The target was a putative exported protein from Burkholderia, possibly a single domain of it.

Target sequence: MAKLAATVAGMHVIVAMTGKTAEVEITVYPVGQPQRRQPAVVKVQEYLDAGVSVEMILQHAMHLASTTVRTVAARHSVSALPEST

Starting antibody Fv, with heavy (HC) and light (LC) chains each numbered sequentially: VH: QVQLVQSGGEVKKPGASVKVSCKASGYTFTIRDISWVRQAPGQGLEWMGWIFLEFDAIKYAQKVQGRVSMTIDTHTSTANMELRSLRSDDTAVYYCAKMVRIIDSSGTYYYKDVWGQGTTVTVSS VL: DVVMTQSPLSLPVTLGQPASISCRSSQSLLNEFGDNYLSWFQQRPGQSPRRLIYKASNRDSGVPDRFSGSGSGTDFTLKISRVEAEDVGVYYCMQNFDNTATFGGGTKVEIK

Co-folded model of the target and the binder:
Amino acid sequence: MAKLAATVAGMHVIVAMTGKTAEVEITVYPVGQPQRRQPAVVKVQEYLDAGVSVEMILQHAMHLASTTVRTVAARHSVSALPEST
Amino acid sequence: QVQLVQSGGEVKKPGASVKVSCKASGYTFTIRDISWVRQAPGQGLEWMGWIFLEFDAIKYAQKVQGRVSMTIDTHTSTANMELRSLRSDDTAVYYCAKMVRIIDSSGTYYYKDVWGQGTTVTVSS
Amino acid sequence: DVVMTQSPLSLPVTLGQPASISCRSSQSLLNEFGDNYLSWFQQRPGQSPRRLIYKASNRDSGVPDRFSGSGSGTDFTLKISRVEAEDVGVYYCMQNFDNTATFGGGTKVEIK
């Protein structure tokens, strides 16, 4: 099961293929806390059918998620991304 | 009614560059990805690369790596392929192509490919 | 690089009879979800190419049902159940797995 993980602005960011369908799960939660948020799910079958690799899809999802986390952190100075559902 | 309309044919000398344009038309059609394929006279199809703006990604075939640039202008729905340092074996018809996902009246998705009409590039001394 | 090998190179057929074209990939085109990223294209004389089949066995919109694709992994077949005059042209297989694409060498279909 393919996945990428990073720590960005005090948050764990995880992007992973679901393993059952052509979907990517995106999970973000604060470092030092248990994961409590439901992952966001993005359908990617169209991109696979166009010839885009799983690796490129995950790298792109990680880039978008990390950019979002950094943007939210910048609005709250150096605060971690607020937990929400 | 989605169409890809390409720029006209060109005659170039070795060492020159060529830019082939590919304009998408259709009422709601805006391109964010395109593939380029060429065909030398009497030969088969050769993939040159694709550009996929959603992924900020461009991939080129190894044979043309370093000599080719691909761009898309989303405002004008125009893709461009530039091939530099032309050689006689670059003589070919150049095509742009795109897979389009269409939703029918029942809400079902299906795929259809769209190809430009081709642009003949002749490289001769 | 993935190498795509088609056979035969030339296929003379009788109108109304079946035709079969083979394509072999140097690497498996089967992904982890069970999809084979192999397409078949038709190029009629003087025209741009047209895709017939994607993911080994799925017909593109508007493609007649006399065209069918089969195979998995490295070995694929395009069949025309009853050849019509408009089927004259060159047929190409293509892999589009893992960010790249490669065409086969082509199979010329002509009426004998």

All structures and outcomes here came from computational prediction, so real binding may differ.

The first step combined HC R101E, LC F33Y and LC D98T. HC R101 had formed a salt bridge with target E46, LC F33 had rested against target M17, T21, A22 and L48, and LC D98 had grazed target G51 and S53. The variant scored far below the starting design, which remained the template. No reliable pose emerged. A glutamate facing target E46 may have been repelled, though that swap was not tested alone.

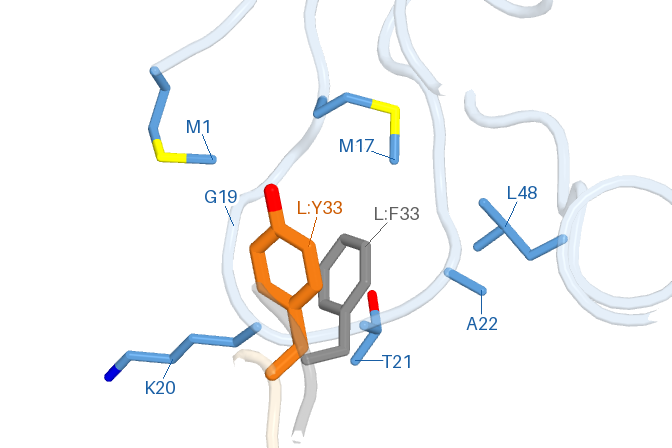
LC F33Y near target M17, T21, A22 and L48, with the old side chain gray, the new one orange and target residues blue. These views use one predicted model apiece and draw its polar contacts as dashes; the discussion ignores those that don't recur across predictions.

Next came HC F52L, HC M99L and LC Y37S. HC F52 had packed against target Y47, A50 and V52, and HC M99 against target D49 and A50. LC Y37 had hydrogen-bonded to target Q45 and D49 and leaned on target L48. This set scored below the template. HC L52 only brushed the target, and HC L99 and LC S37 lost steady contact. Shorter side chains probably left the surface poorly covered.

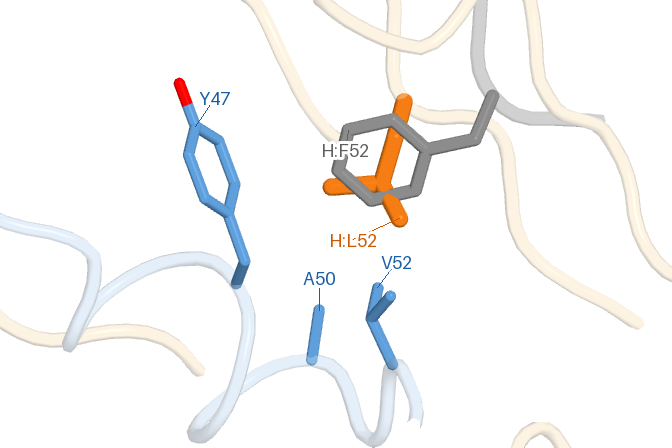
HC F52L beside target Y47, A50 and V52.

HC E54S was tried alone. The glutamate had lain against target Y47, with a backbone hydrogen bond to target H60. Serine scored far below it, and the complex could not be placed with confidence. Since serine keeps the same backbone, the loss suggested that side-chain reach mattered here.

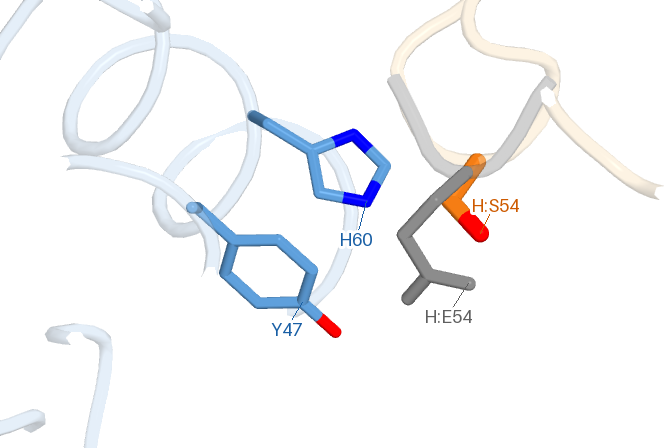
HC E54S overlaid on the earlier pose, with target Y47 and H60.

The neighboring swap, HC F55T, replaced a ring nestled among target Y47, V52, M56, I57 and H60. The score fell far below the template's, with no dependable pose. A small, polar threonine presumably could not fill this largely hydrophobic patch.

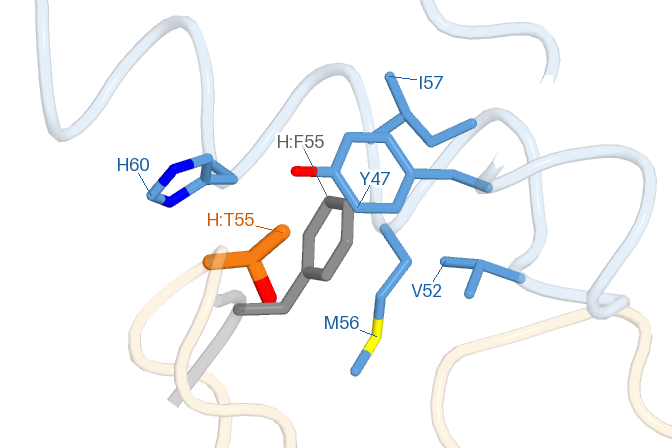
HC F55T among target Y47, V52, M56, I57 and H60.

Step five joined HC M99K, LC E32V and LC N96T. HC M99 had covered target D49 and A50, LC E32 had skimmed target V54, and LC N96 had hydrogen-bonded to the backbone of target D49. Together they scored far below the template and left the pose uncertain. Threonine may have been too short to replace the asparagine's bond, but the swaps could not be separated.

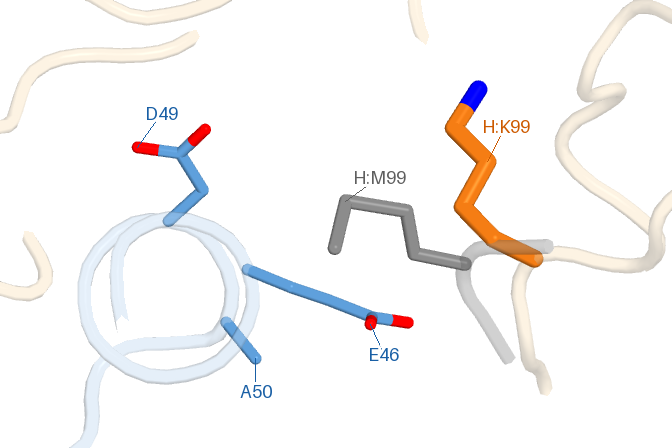
HC M99K overlaid on the earlier pose, with target E46, D49 and A50.

HC R101L, LC Y37I and LC D98I followed. The old residues had supplied, respectively, the salt bridge to target E46, hydrogen bonds to target Q45 and D49, and a light touch on target G51 and S53. This design scored far below the template, without a credible pose. Purely hydrocarbon side chains may have suited these polar neighbors badly.

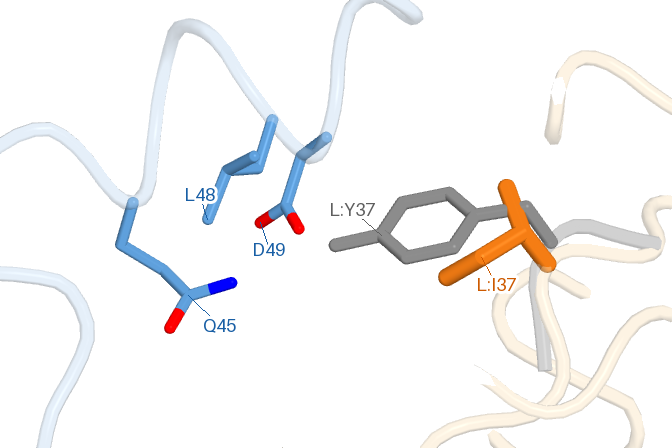
LC Y37I overlaid on the earlier pose, with target Q45, L48 and D49.

The next step made HC F55Y, HC R101W and LC Y37L. HC F55 had filled the patch around target V52 and I57, HC R101 had paired with target E46, and LC Y37 had bonded to target Q45 and D49. Again the result scored far below the template, and no pose was trustworthy. A buried hydroxyl, a bulky tryptophan or lost hydrogen bonds could each have contributed.

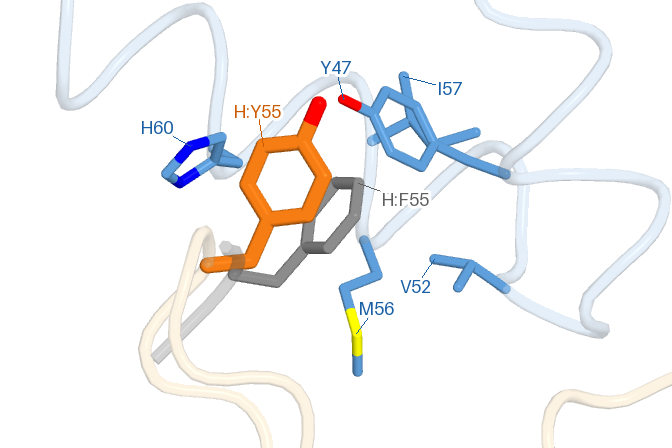
HC F55Y overlaid on the earlier pose, with target Y47, V52, M56, I57 and H60.

Step eight brought HC A57L, LC Y37H and LC D98N. HC A57 had touched target M56, LC Y37 had engaged target Q45, L48 and D49, and LC D98 had sat at the edge of target G51 and S53. The trio scored above the template and replaced it. HC L57 still met target M56, LC H37 only grazed target L48, and LC N98 stayed peripheral. HC W50 moved off target M56 and gained target A50 and G51. Leucine may have covered the methionine better, though no swap could be credited alone. The tyrosine's hydrogen bonds were evidently dispensable in this combination.

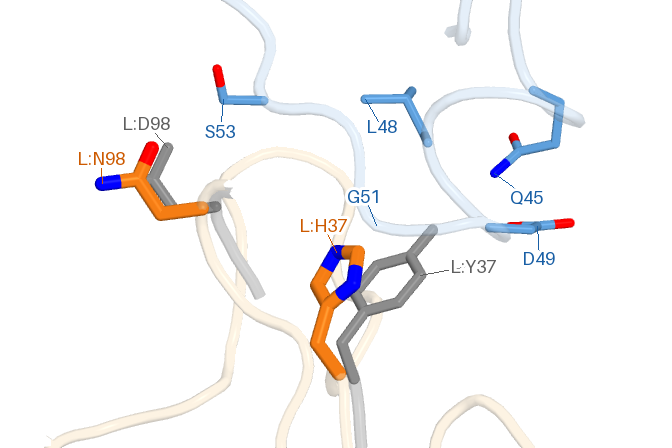
LC Y37H and LC D98N with target Q45, L48, D49, G51 and S53.

On this template came LC F33L, LC N98F and LC N99F. LC F33 had lain across target M17, T21, A22 and L48, and LC N98 had brushed target G51 and S53. LC N99 had hydrogen-bonded to the backbone of target G51 and to both backbone and side chain of target S53. The variant scored far below the template, with no convincing pose. The new rings may have crowded a loop better suited to small polar partners.

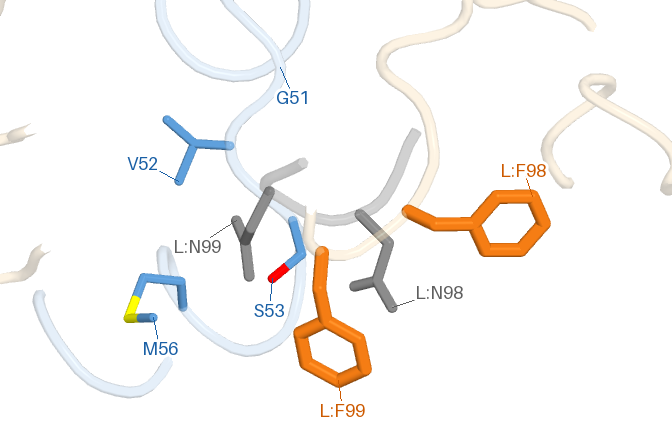
LC N99F and LC N98F overlaid on the earlier pose, with target G51, V52, S53 and M56.

HC R101N alone replaced the arginine paired with target E46. It scored about level with the template and was not kept. The asparagine made no lasting contact, while HC V100 and LC N96 picked up contacts with target A50. The salt bridge therefore seemed to add little, and its loss alone was unlikely to explain the earlier drops.

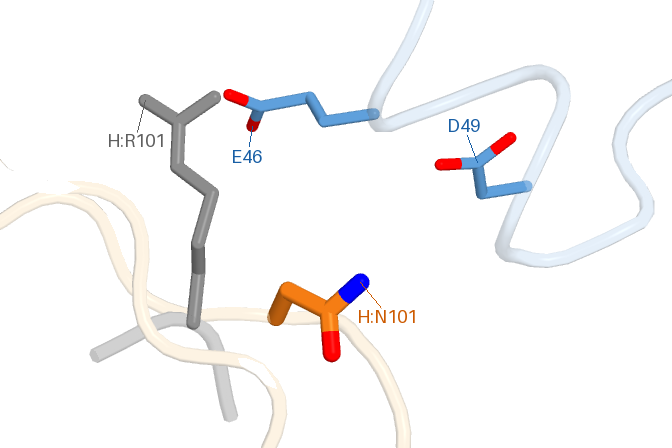
HC R101N beside target E46 and D49.

Step eleven combined HC E54K, HC M99R and LC F33Y. HC E54 had hydrogen-bonded to target H60, HC M99 had touched target A50, and LC F33 had covered target M17, T21, A22 and L48. Scoring above the template, this design took its place. HC K54 packed against target Y47 and H60 and kept the backbone bond, and HC R99 stayed on target A50. LC Y33 retained the ring's packing, reached target K20, and hydrogen-bonded to the backbone of target T18 and T21. Both the lysine's long stem and the tyrosine's hydroxyl plausibly helped. LC F33Y had also been in the first step, so a poor combination could hide an acceptable swap.

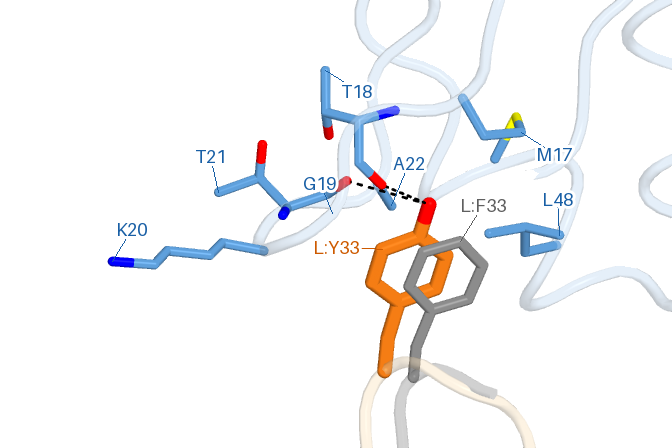
LC F33Y with target M17, T18, G19, K20, T21, A22 and L48.

Then came HC Y111F, LC Y33E and LC N98E. HC Y111 had hydrogen-bonded to target D49, LC Y33 had gripped the loop around target T21, and LC N98 had rested on target S53. They scored below the template. The pose shifted, and HC F111 and LC E33 lost steady contact, although LC E98 gained a backbone bond to target G51. Losing the tyrosines' packing and hydrogen bonds probably outweighed that gain.

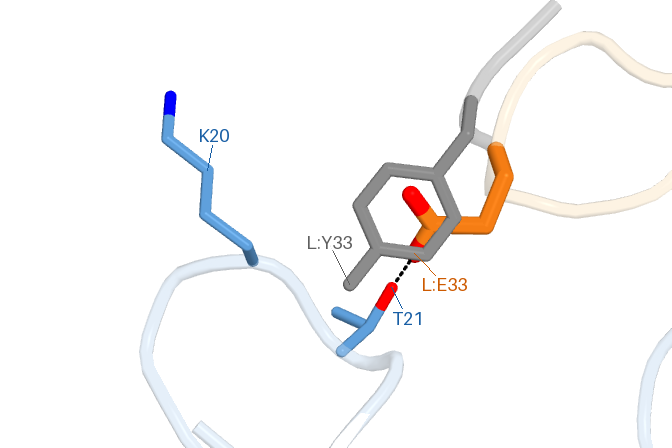
LC Y33E near target K20 and T21, with the old binder overlaid on the new pose.

LC E32I changed a residue that had only skimmed target V54. The score was essentially unchanged, and the template stayed. Isoleucine found no steady contact, suggesting that this position lay too far out to matter much.

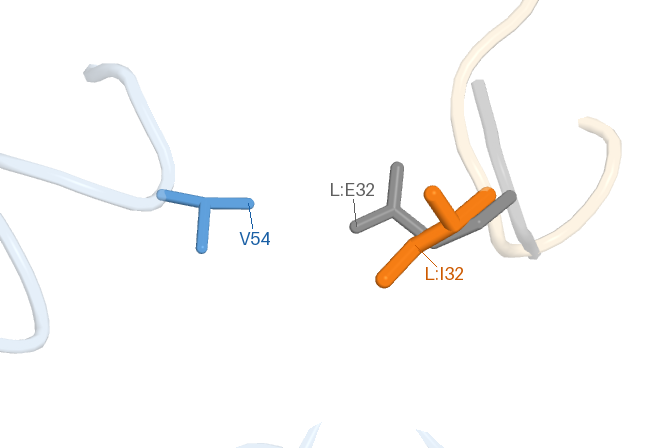
LC E32I near target V54.

LC N96A replaced an amide that had hydrogen-bonded to the backbone of target D49 and A50. Alanine scored below asparagine. It made only glancing contact with target D49, A50 and G51, and HC K54 lost its backbone bond to target H60. The amide had probably helped hold the binder in register.

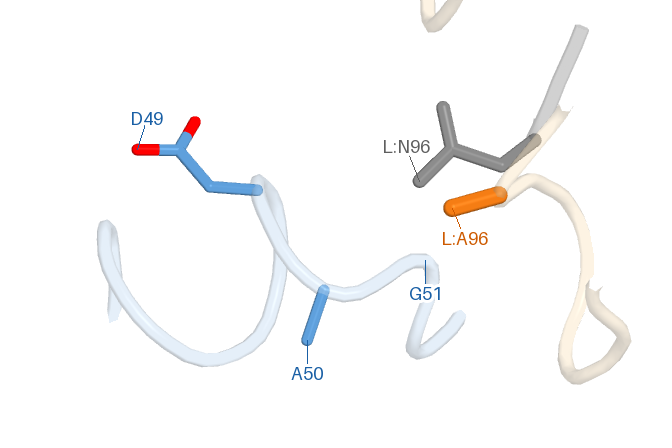
LC N96A beside target D49, A50 and G51.

HC D113I altered a CDR-H3 residue with no steady target contact. It scored above the template and was carried forward. Isoleucine made no steady contact either, and HC R101 lost its salt bridge to target E46. The contacts did not explain the gain, though a change in loop shape was possible.

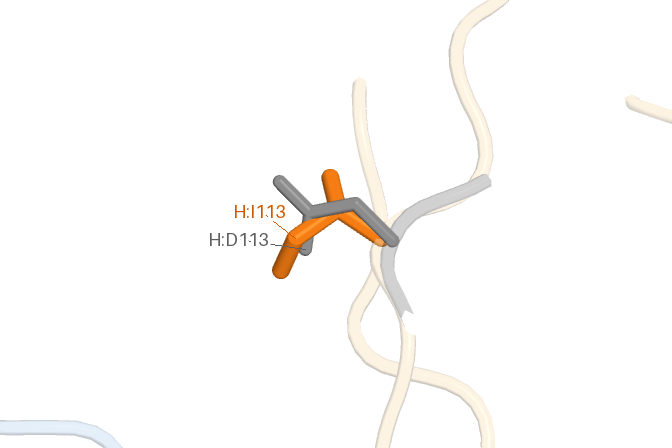
HC D113I, with no target residue close enough to be drawn.

That design was the best overall and scored far above the start, with a confidently predicted interface. It carried HC E54K, A57L, M99R and D113I, and LC F33Y, Y37H and D98N.

Final sequence: VH: QVQLVQSGGEVKKPGASVKVSCKASGYTFTIRDISWVRQAPGQGLEWMGWIFLKFDLIKYAQKVQGRVSMTIDTHTSTANMELRSLRSDDTAVYYCAKRVRIIDSSGTYYYKIVWGQGTTVTVSS VL: DVVMTQSPLSLPVTLGQPASISCRSSQSLLNEYGDNHLSWFQQRPGQSPRRLIYKASNRDSGVPDRFSGSGSGTDFTLKISRVEAEDVGVYYCMQNFNNTATFGGGTKVEIK

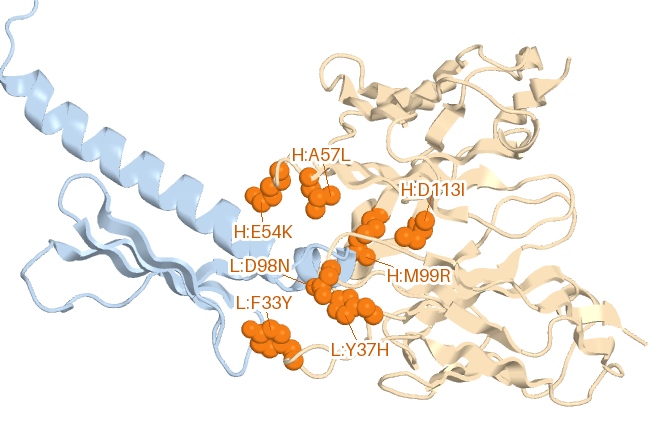
The whole final complex, with the target pale blue, the binder pale orange and side chains differing from the start as orange spheres.

The predictions favored hydrophobic cover for the target surface around Y47, V52, M56 and I57. Phenylalanine at HC 55 had the clearest support, flanked by HC W50, F52 and L57, with a long side chain at HC 54 reaching target Y47 and H60. Along target D49 to S53, they favored small hydrogen-bonding amides at LC 96 and, less directly tested, LC 99. The best design also set LC Y33 against the target loop from T18 to A22, paired LC K55 with target D49, and used HC Y111 and LC H37 to hydrogen-bond to target E46 and the L48 backbone, respectively.

The clearest things to avoid were small replacements at HC 54 or 55 and loss of the LC 96 amide. Aliphatic residues at LC 37, acidic or large hydrophobic ones at HC 101, and bulky rings at LC 98 and 99 were also disfavored, though only within combined swaps. Neither the salt bridge to target E46 nor a hydrophobic residue at LC 32 appeared necessary for predicted binding.